# Side-chain requirements for a minibinder against a plant glutaredoxin domain

The site on this glutaredoxin domain-containing protein from Mesangiospermae poses a problem of mixed chemistry. Methionines and other nonpolar side chains lie among polar and charged groups, so a binder must cover a greasy surface without leaving hydrogen-bonding partners unsatisfied.

Target sequence: MHYQTESWSTYLPAARPVGDPVERIERMAAESAVVIFSVSTCCMCHAVKSLFCGMGVNPTVHELDHDPRGKELEKALARLSGAPPSAAVPVVFIGGKLVGAMDRVMASHINGTLVPLLKEAGALWL

Starting design: MDAQVNRFIRMAERYLRKIKSDPSKTEKRRRLRLLLEFVETFEEVFEDMLEDLELGPGSDTEEKREVRRAIRKHLREFRRFKRRIREAMAALA

The predicted pose of the binder on its target:
Amino acid sequence: MHYQTESWSTYLPAARPVGDPVERIERMAAESAVVIFSVSTCCMCHAVKSLFCGMGVNPTVHELDHDPRGKELEKALARLSGAPPSAAVPVVFIGGKLVGAMDRVMASHINGTLVPLLKEAGALWL
Amino acid sequence: MDAQVNRFIRMAERYLRKIKSDPSKTEKRRRLRLLLEFVETFEEVFEDMLEDLELGPGSDTEEKREVRRAIRKHLREFRRFKRRIREAMAALA
């Protein structure tokens, strides 16, 4: 039953479709200074979380296996990070910006750029 | 698990070689320490997982035994790699 609502906006150019997995990832990544997309049984995901915790950061973790649309998000994250589908997690965002998967996190840590990124995002003070 | 850990070790090996080729002794020491910390974090997570499996409730199924064997294998790999990092650090002393 169509109740009289604001659905008449069909003739106006719509904003990006609701439910776009990339837009959802961007919204989720903006929730806090450090966001990790994860699977709850993934040991590498736990290790990346521990890395940030050891730096004094409390990352927000999104467990894709507990999300009803987790498969869509996983595919989108693999494309965004350039990781193979079998290694789609973990994927890290800092300050709403994609850092990447495991190899990019390791690179950022070793190159000494991870802490500056965290400070820029407000995850670390001073 | 095995494929992810093998990929991690290969990545860490590439970085160790790249660090060793840096002409700056100061940069080598700094980056070796950061690589060591990264590997130590992963080792600690795997040690915690092993402890949880050994002390956790439930029956000791063949699946649990296989997972524990895999974790022990990976811990040996992490410890071997840590020795290589420490040897490289000692060579800079």
């Amino acid at each position: 039953m169509h109740y009289q609502t604001e659905s008449w906006s069909t003739y106006l150019p719509a904003a990006r479709p609701v439910g776009d997995p990339v837009e959802r990832i961007e919204r989720m990544a903006a929730e806090s200074a450090v966001v990790i997309f994860s699977v709850s049984t993934c040991c590498m995901c736990h290790a990346v979380k521990s890395l940030f915790c050891g730096m004094g950061v409390n990352p927000t973790v999104h467990e894709l296996d507990h999300d009803p649309r987790g498969k869509e998000l996983e595919k989108a994250l693999a494309r965004l990070s350039g990781a193979p589908p079998s290694a789609a997690v973990p994927v890290v965002f800092i300050g709403g910006k994609l850092v990447g998967a495991m190899d990019r996190v390791m690179a950022s840590h070793i190159n000494g750029t991870l802490v500056p990124l965290l400070k820029e995002a407000g995850a670390l003070w001073l | 698990m095995d494929a992810q850990v093998n990929r991690f070790i290969r990545m860490a090996e590439r970085y160790l070689r790249k660090i060793k080729s840096d002409p700056s002794k100061t940069e080598k020491r700094r980056r070796l320490r950061l690589l060591l910390e990264f590997v130590e974090t992963f080792e600690e997570v795997f040690e915690d997982m092993l402890e949880d499996l050994e002390l956790g409730p439930g029956s000791d199924t063949e699946e649990k035994r296989e997972v524990r064997r895999a974790i022990r294998k990976h811990l040996r790999e992490f410890r071997r790699f840590k020795r290589r990092i420490r040897e490289a650090m000692a060579a800079l002393a």

The 93-residue binder lays two helices across the site, with its Phe8 and Phe38 both against the target's Met102 and Met106. Each mutant carries substitutions in the binder and is compared with the template, the best design so far. All structures are computed, and every change in binding is a model's assessment of the interface rather than a measurement.

## 1. Gln4→Glu + Leu34→Arg

This pair is predicted to bind better and becomes the template. Glu4, in the first helix, stays against the target's Met44. Arg34, in the second, keeps leucine's contacts with target His109 and Ile110, while also reaching Gly112 and hydrogen-bonding to the Ile110 backbone. Binder Arg14 gains a salt bridge to target Asp103. Neither substitution can be credited alone.

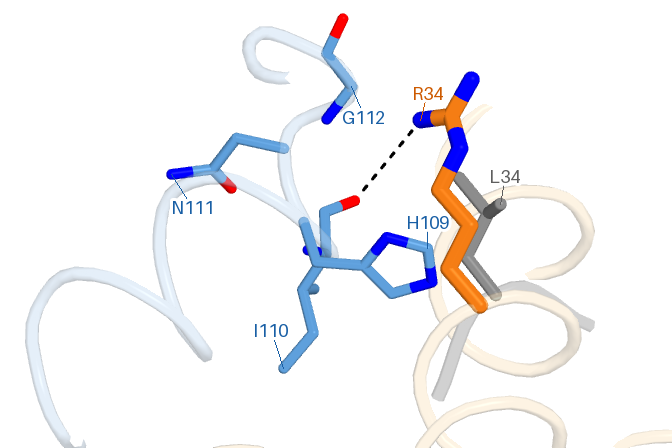
Leu34→Arg beside target His109, Ile110 and Gly112, with the old side chain gray, the new one orange and target residues blue. Dashes in these pictures mark polar contacts in a single prediction; the discussion ignores those that don't recur across predictions.

## 2. Met11→Lys + Arg34→Gln

Together these are expected to hurt, and both are dropped. Lys11 forms a salt bridge to target Asp103 but leaves Met102, while binder Arg14 and Tyr15 lose their bonds to that aspartate. Gln34 retains only packing against target His109. The new ion pair apparently cannot offset these losses.

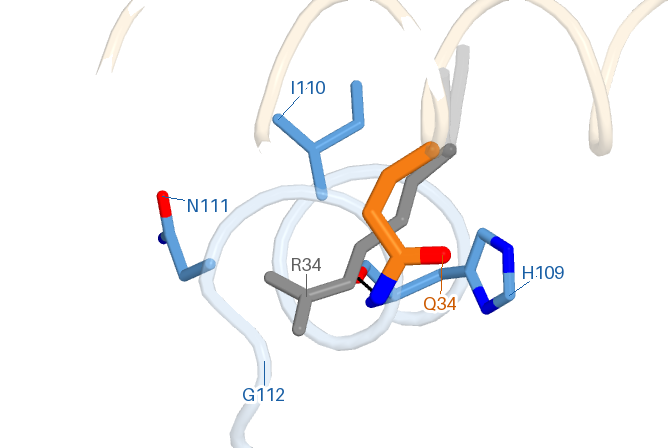
Arg34→Gln with target His109, Ile110 and Gly112.

## 3. Glu4→Val + Phe42→Asp

Predicted binding is essentially unchanged, so the template stands. Val4 still touches target Met44. In the second helix, Phe42 covers target Met44, Ala47 and Met102, whereas aspartate only grazes the first two. The ring seems dispensable, although the two substitutions could mask each other.

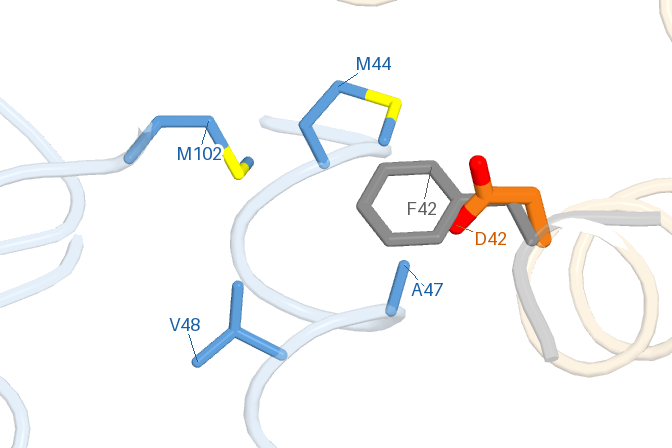
Phe42→Asp with target Met44, Ala47 and Met102.

## 4. Phe8→Arg

The mutant is predicted to bind far worse and is discarded. In the template, Phe8 lies against target Met44 and Met106. Arginine keeps Met44, touches Met102 and pairs with Asp103, but abandons Met106, and binder Arg14 loses its salt bridge. A charged group is probably a poor replacement for an aromatic ring among methionines.

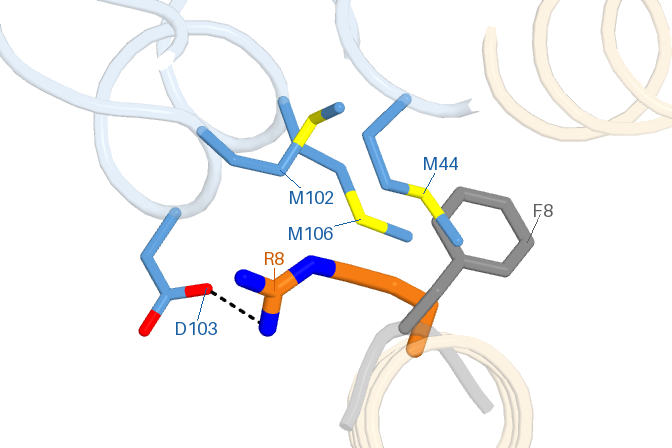
Phe8→Arg among target Met44, Met102, Asp103 and Met106.

## 5. Arg31→Lys + Glu37→His

These second-helix substitutions are expected to help, and both enter the template. Lys31 rests on target Ile110 as arginine does. His37 gives up glutamate's hydrogen bond to target His109 and only brushes that residue and Leu51 in this model. The contacts do not explain the gain.

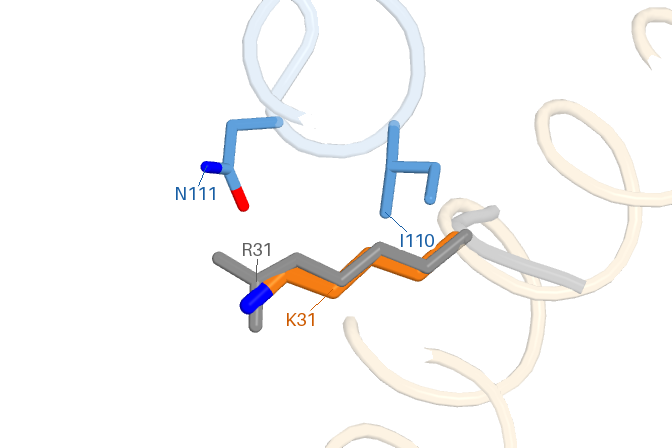
Arg31→Lys near target Ile110 and Asn111.

## 6. Ile19→Val + His37→Tyr

The model predicts worse binding, and the pair is set aside. Shortening residue 19 nearly removes its contact with target Ile110. Tyr37 packs against target Leu51, Met55 and His109 and bonds to the Leu51 backbone, but binder Tyr15 stops packing on target Asp103. Either substitution could be responsible.

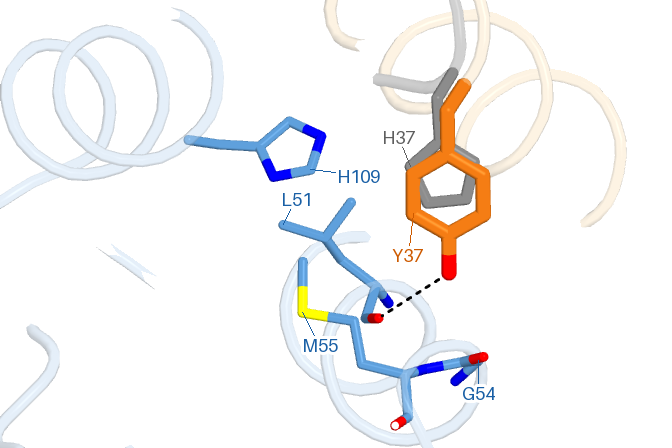
His37→Tyr with target Leu51, Met55 and His109.

## 7. Arg7→Glu + Ala12→Glu

Two glutamates in the first helix are expected to make little difference and are not retained. Residue 7 loses its faint contact with the target loop at Ser86 and Ala87, and residue 12 loosens against target Met106. Both contacts appear to be minor.

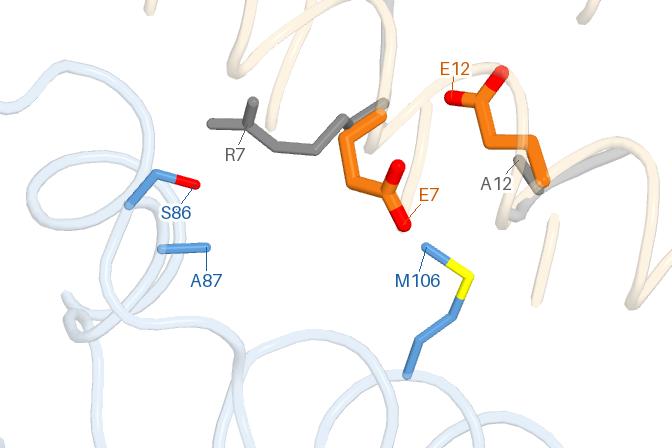
Arg7→Glu + Ala12→Glu with target Ser86, Ala87 and Met106.

## 8. Phe42→Val

Valine is predicted to bind better and is carried forward. It keeps target Met44 and Ala47 while releasing Met102. Meanwhile, binder Glu4 gains contact with target Cys42 and hydrogen bonds to the backbone of Cys43 and Met44. A smaller side chain may let the helices settle more favorably. Since the aspartate mutant, which also lacks Glu4, shows no gain, smallness alone may not suffice.

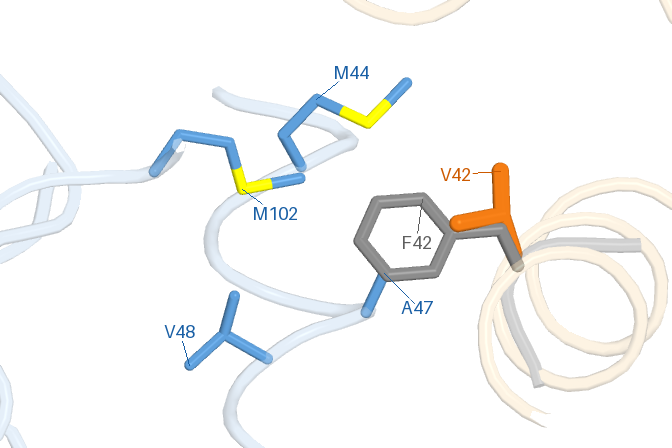
Phe42→Val with target Met44, Ala47 and Met102.

## 9. Arg34→Lys + Met49→Gln

Binding is predicted to stay about level, leaving the template in place. Lys34 preserves the backbone hydrogen bond with target His109 and packing on His109 and Ile110. It loses Gly112 and the bond to the Ile110 backbone, but binder Arg30 takes over that bond. Gln49, like methionine, scarcely reaches target Cys43.

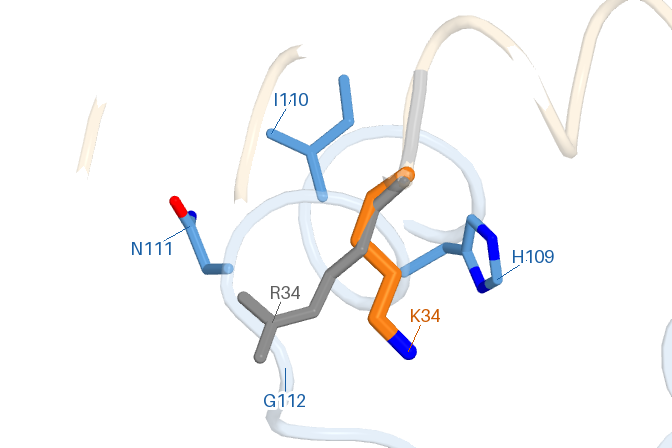
Arg34→Lys with target His109, Ile110 and Gly112.

## 10. Phe38→Leu

Leucine is expected neither to help nor to hurt, and is not adopted. Phe38 spans target Leu51, Met102, Val105, Met106 and His109, of which leucine keeps only Met106. The salt bridge from binder Arg14 also disappears. The contacts do not explain why so much loss is tolerated.

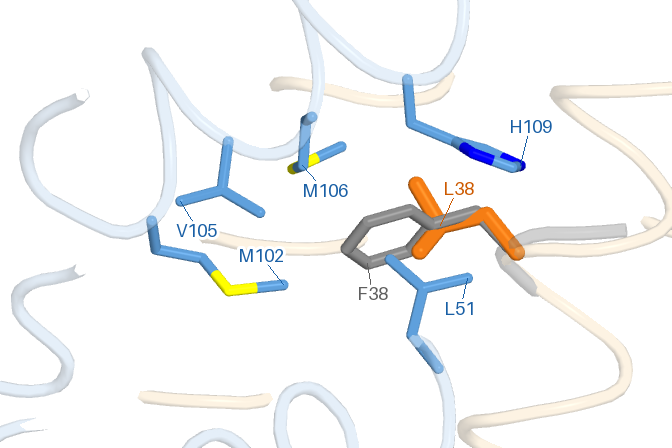
Phe38→Leu among target Leu51, Met102, Val105, Met106 and His109.

## 11. Thr41→Ile

No clear change in binding is predicted, so threonine stays. Isoleucine keeps target Leu51 and trades Ser50 for Ala47, which binder Val42 ceases to touch. The added nonpolar bulk seems merely to redistribute packing.

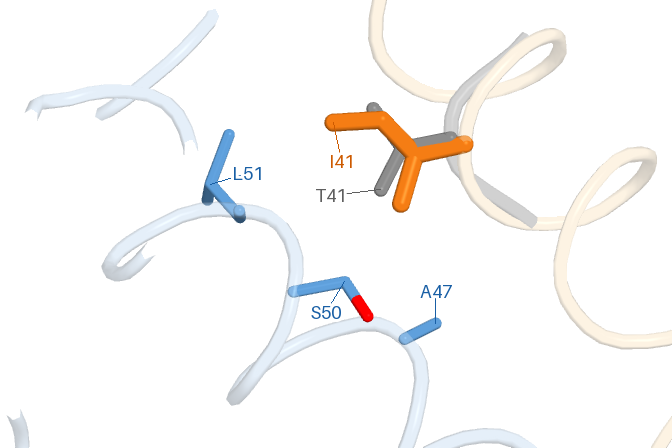
Thr41→Ile with target Ala47, Ser50 and Leu51.

## 12. Arg14→Pro + Leu35→Trp

This combination is predicted to bind far worse and is rejected. Pro14 loses the salt bridge to target Asp103, Trp35 extends from target Ile110 onto Met106, and binder Glu4 loses its bonds to the target backbone. Because the Phe38→Leu mutant loses the same bridge without penalty, helix distortion by proline or crowding by tryptophan is the likelier cause.

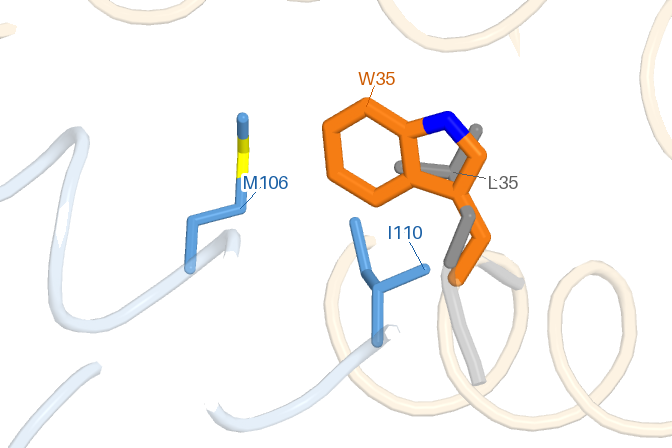
Leu35→Trp with target Met106 and Ile110.

## 13. Tyr15→Pro + Thr41→Tyr

The pair is expected to hurt and goes no further. Tyr15 hydrogen-bonds to target Asp103 and packs along Asp103, Met106, Ala107 and Ile110, whereas proline touches only Ile110. Tyr41 keeps threonine's partners, target Ser50 and Leu51. Suspicion therefore falls on Pro15, which may also disturb the helix, though its effect is not isolated.

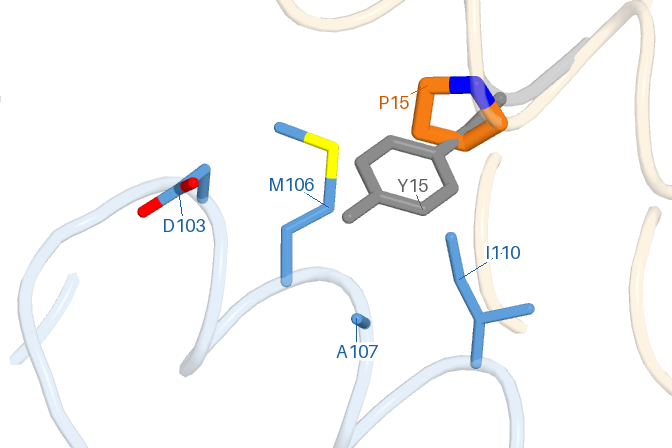
Tyr15→Pro with target Asp103, Met106, Ala107 and Ile110.

## 14. Met11→Leu + His37→Lys

Predicted binding is comparable, and the template is kept. Leu11 reproduces methionine's packing on target Met102, Asp103 and Met106, as suits a similar nonpolar side chain. Lys37 lacks the hydrogen bond that His37 makes to target His109 in the current template, suggesting that this bond contributes little.

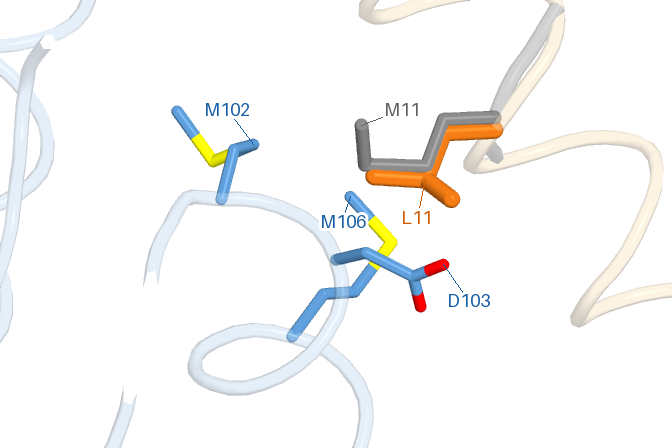
Met11→Leu with target Met102, Asp103 and Met106.

## 15. Met11→Leu + Phe38→Leu

The two leucines are predicted to leave binding much as it is and are not taken up. Leu38 again touches only target Met106, and Leu11 keeps Asp103 and Met106 but leaves Met102. Thinner coverage of that methionine appears tolerable.

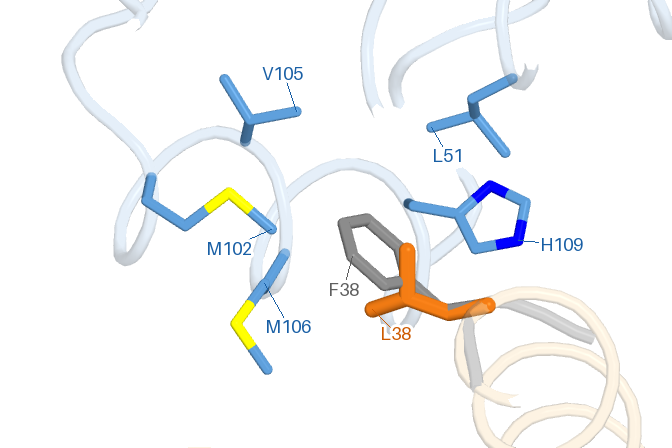
Phe38→Leu with target Leu51, Met102, Val105, Met106 and His109.

## 16. Arg34→Thr

Threonine is predicted to bind worse, so arginine remains. It still packs on target His109 and Ile110 but loses Gly112 and both hydrogen bonds. Binder Arg30 bonds to the Ile110 backbone instead, as in the lysine mutant, yet here the His109 bond is gone too. A long, basic side chain seems to suit this helix end best.

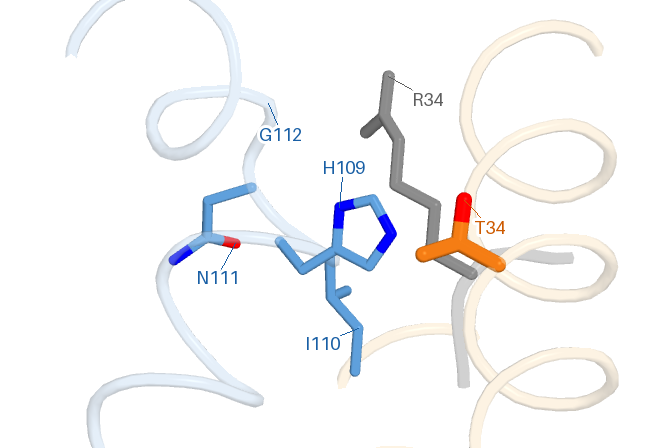
Arg34→Thr with target His109, Ile110 and Gly112.

## What the target asks of a binder

The best design is mutant 8, which carries Gln4→Glu + Arg31→Lys + Leu34→Arg + Glu37→His + Phe42→Val. It is predicted to bind far better than the starting design, with a confidently modelled interface.

Final design: MDAEVNRFIRMAERYLRKIKSDPSKTEKRRKLRRLLHFVETVEEVFEDMLEDLELGPGSDTEEKREVRRAIRKHLREFRRFKRRIREAMAALA

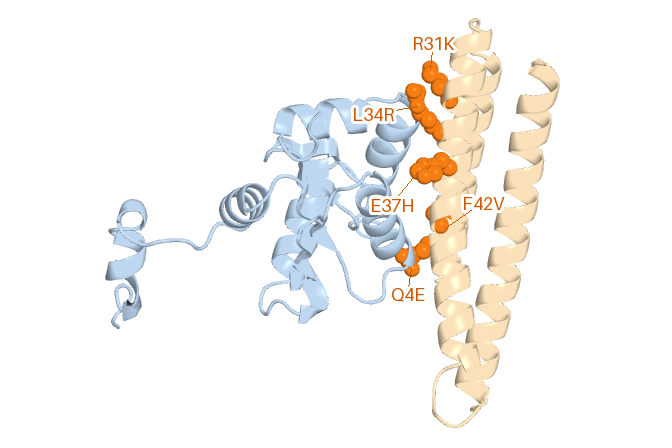
The final complex, with the target pale blue, the binder pale orange and side chains that differ from the start as orange spheres.

The predictions favor a binder with phenylalanine at position 8 against the target's methionines, methionine or leucine at 11, and, less certainly, tyrosine at 15 lying from target Asp103 to Ile110. Position 34 is best served by arginine or lysine beside target His109 and Ile110. Position 42 favors a compact valine over target Met44 and Ala47, with binder Glu4 bonding to the nearby target backbone. Positions 7, 12, 38, 41 and 49 tolerate some change.

The predictions argue against arginine at 8, threonine at 34 and, on the evidence of paired substitutions only, proline within the first helix. New salt bridges to target Asp103 bring no predicted benefit in mutants that give up methionine packing to make them.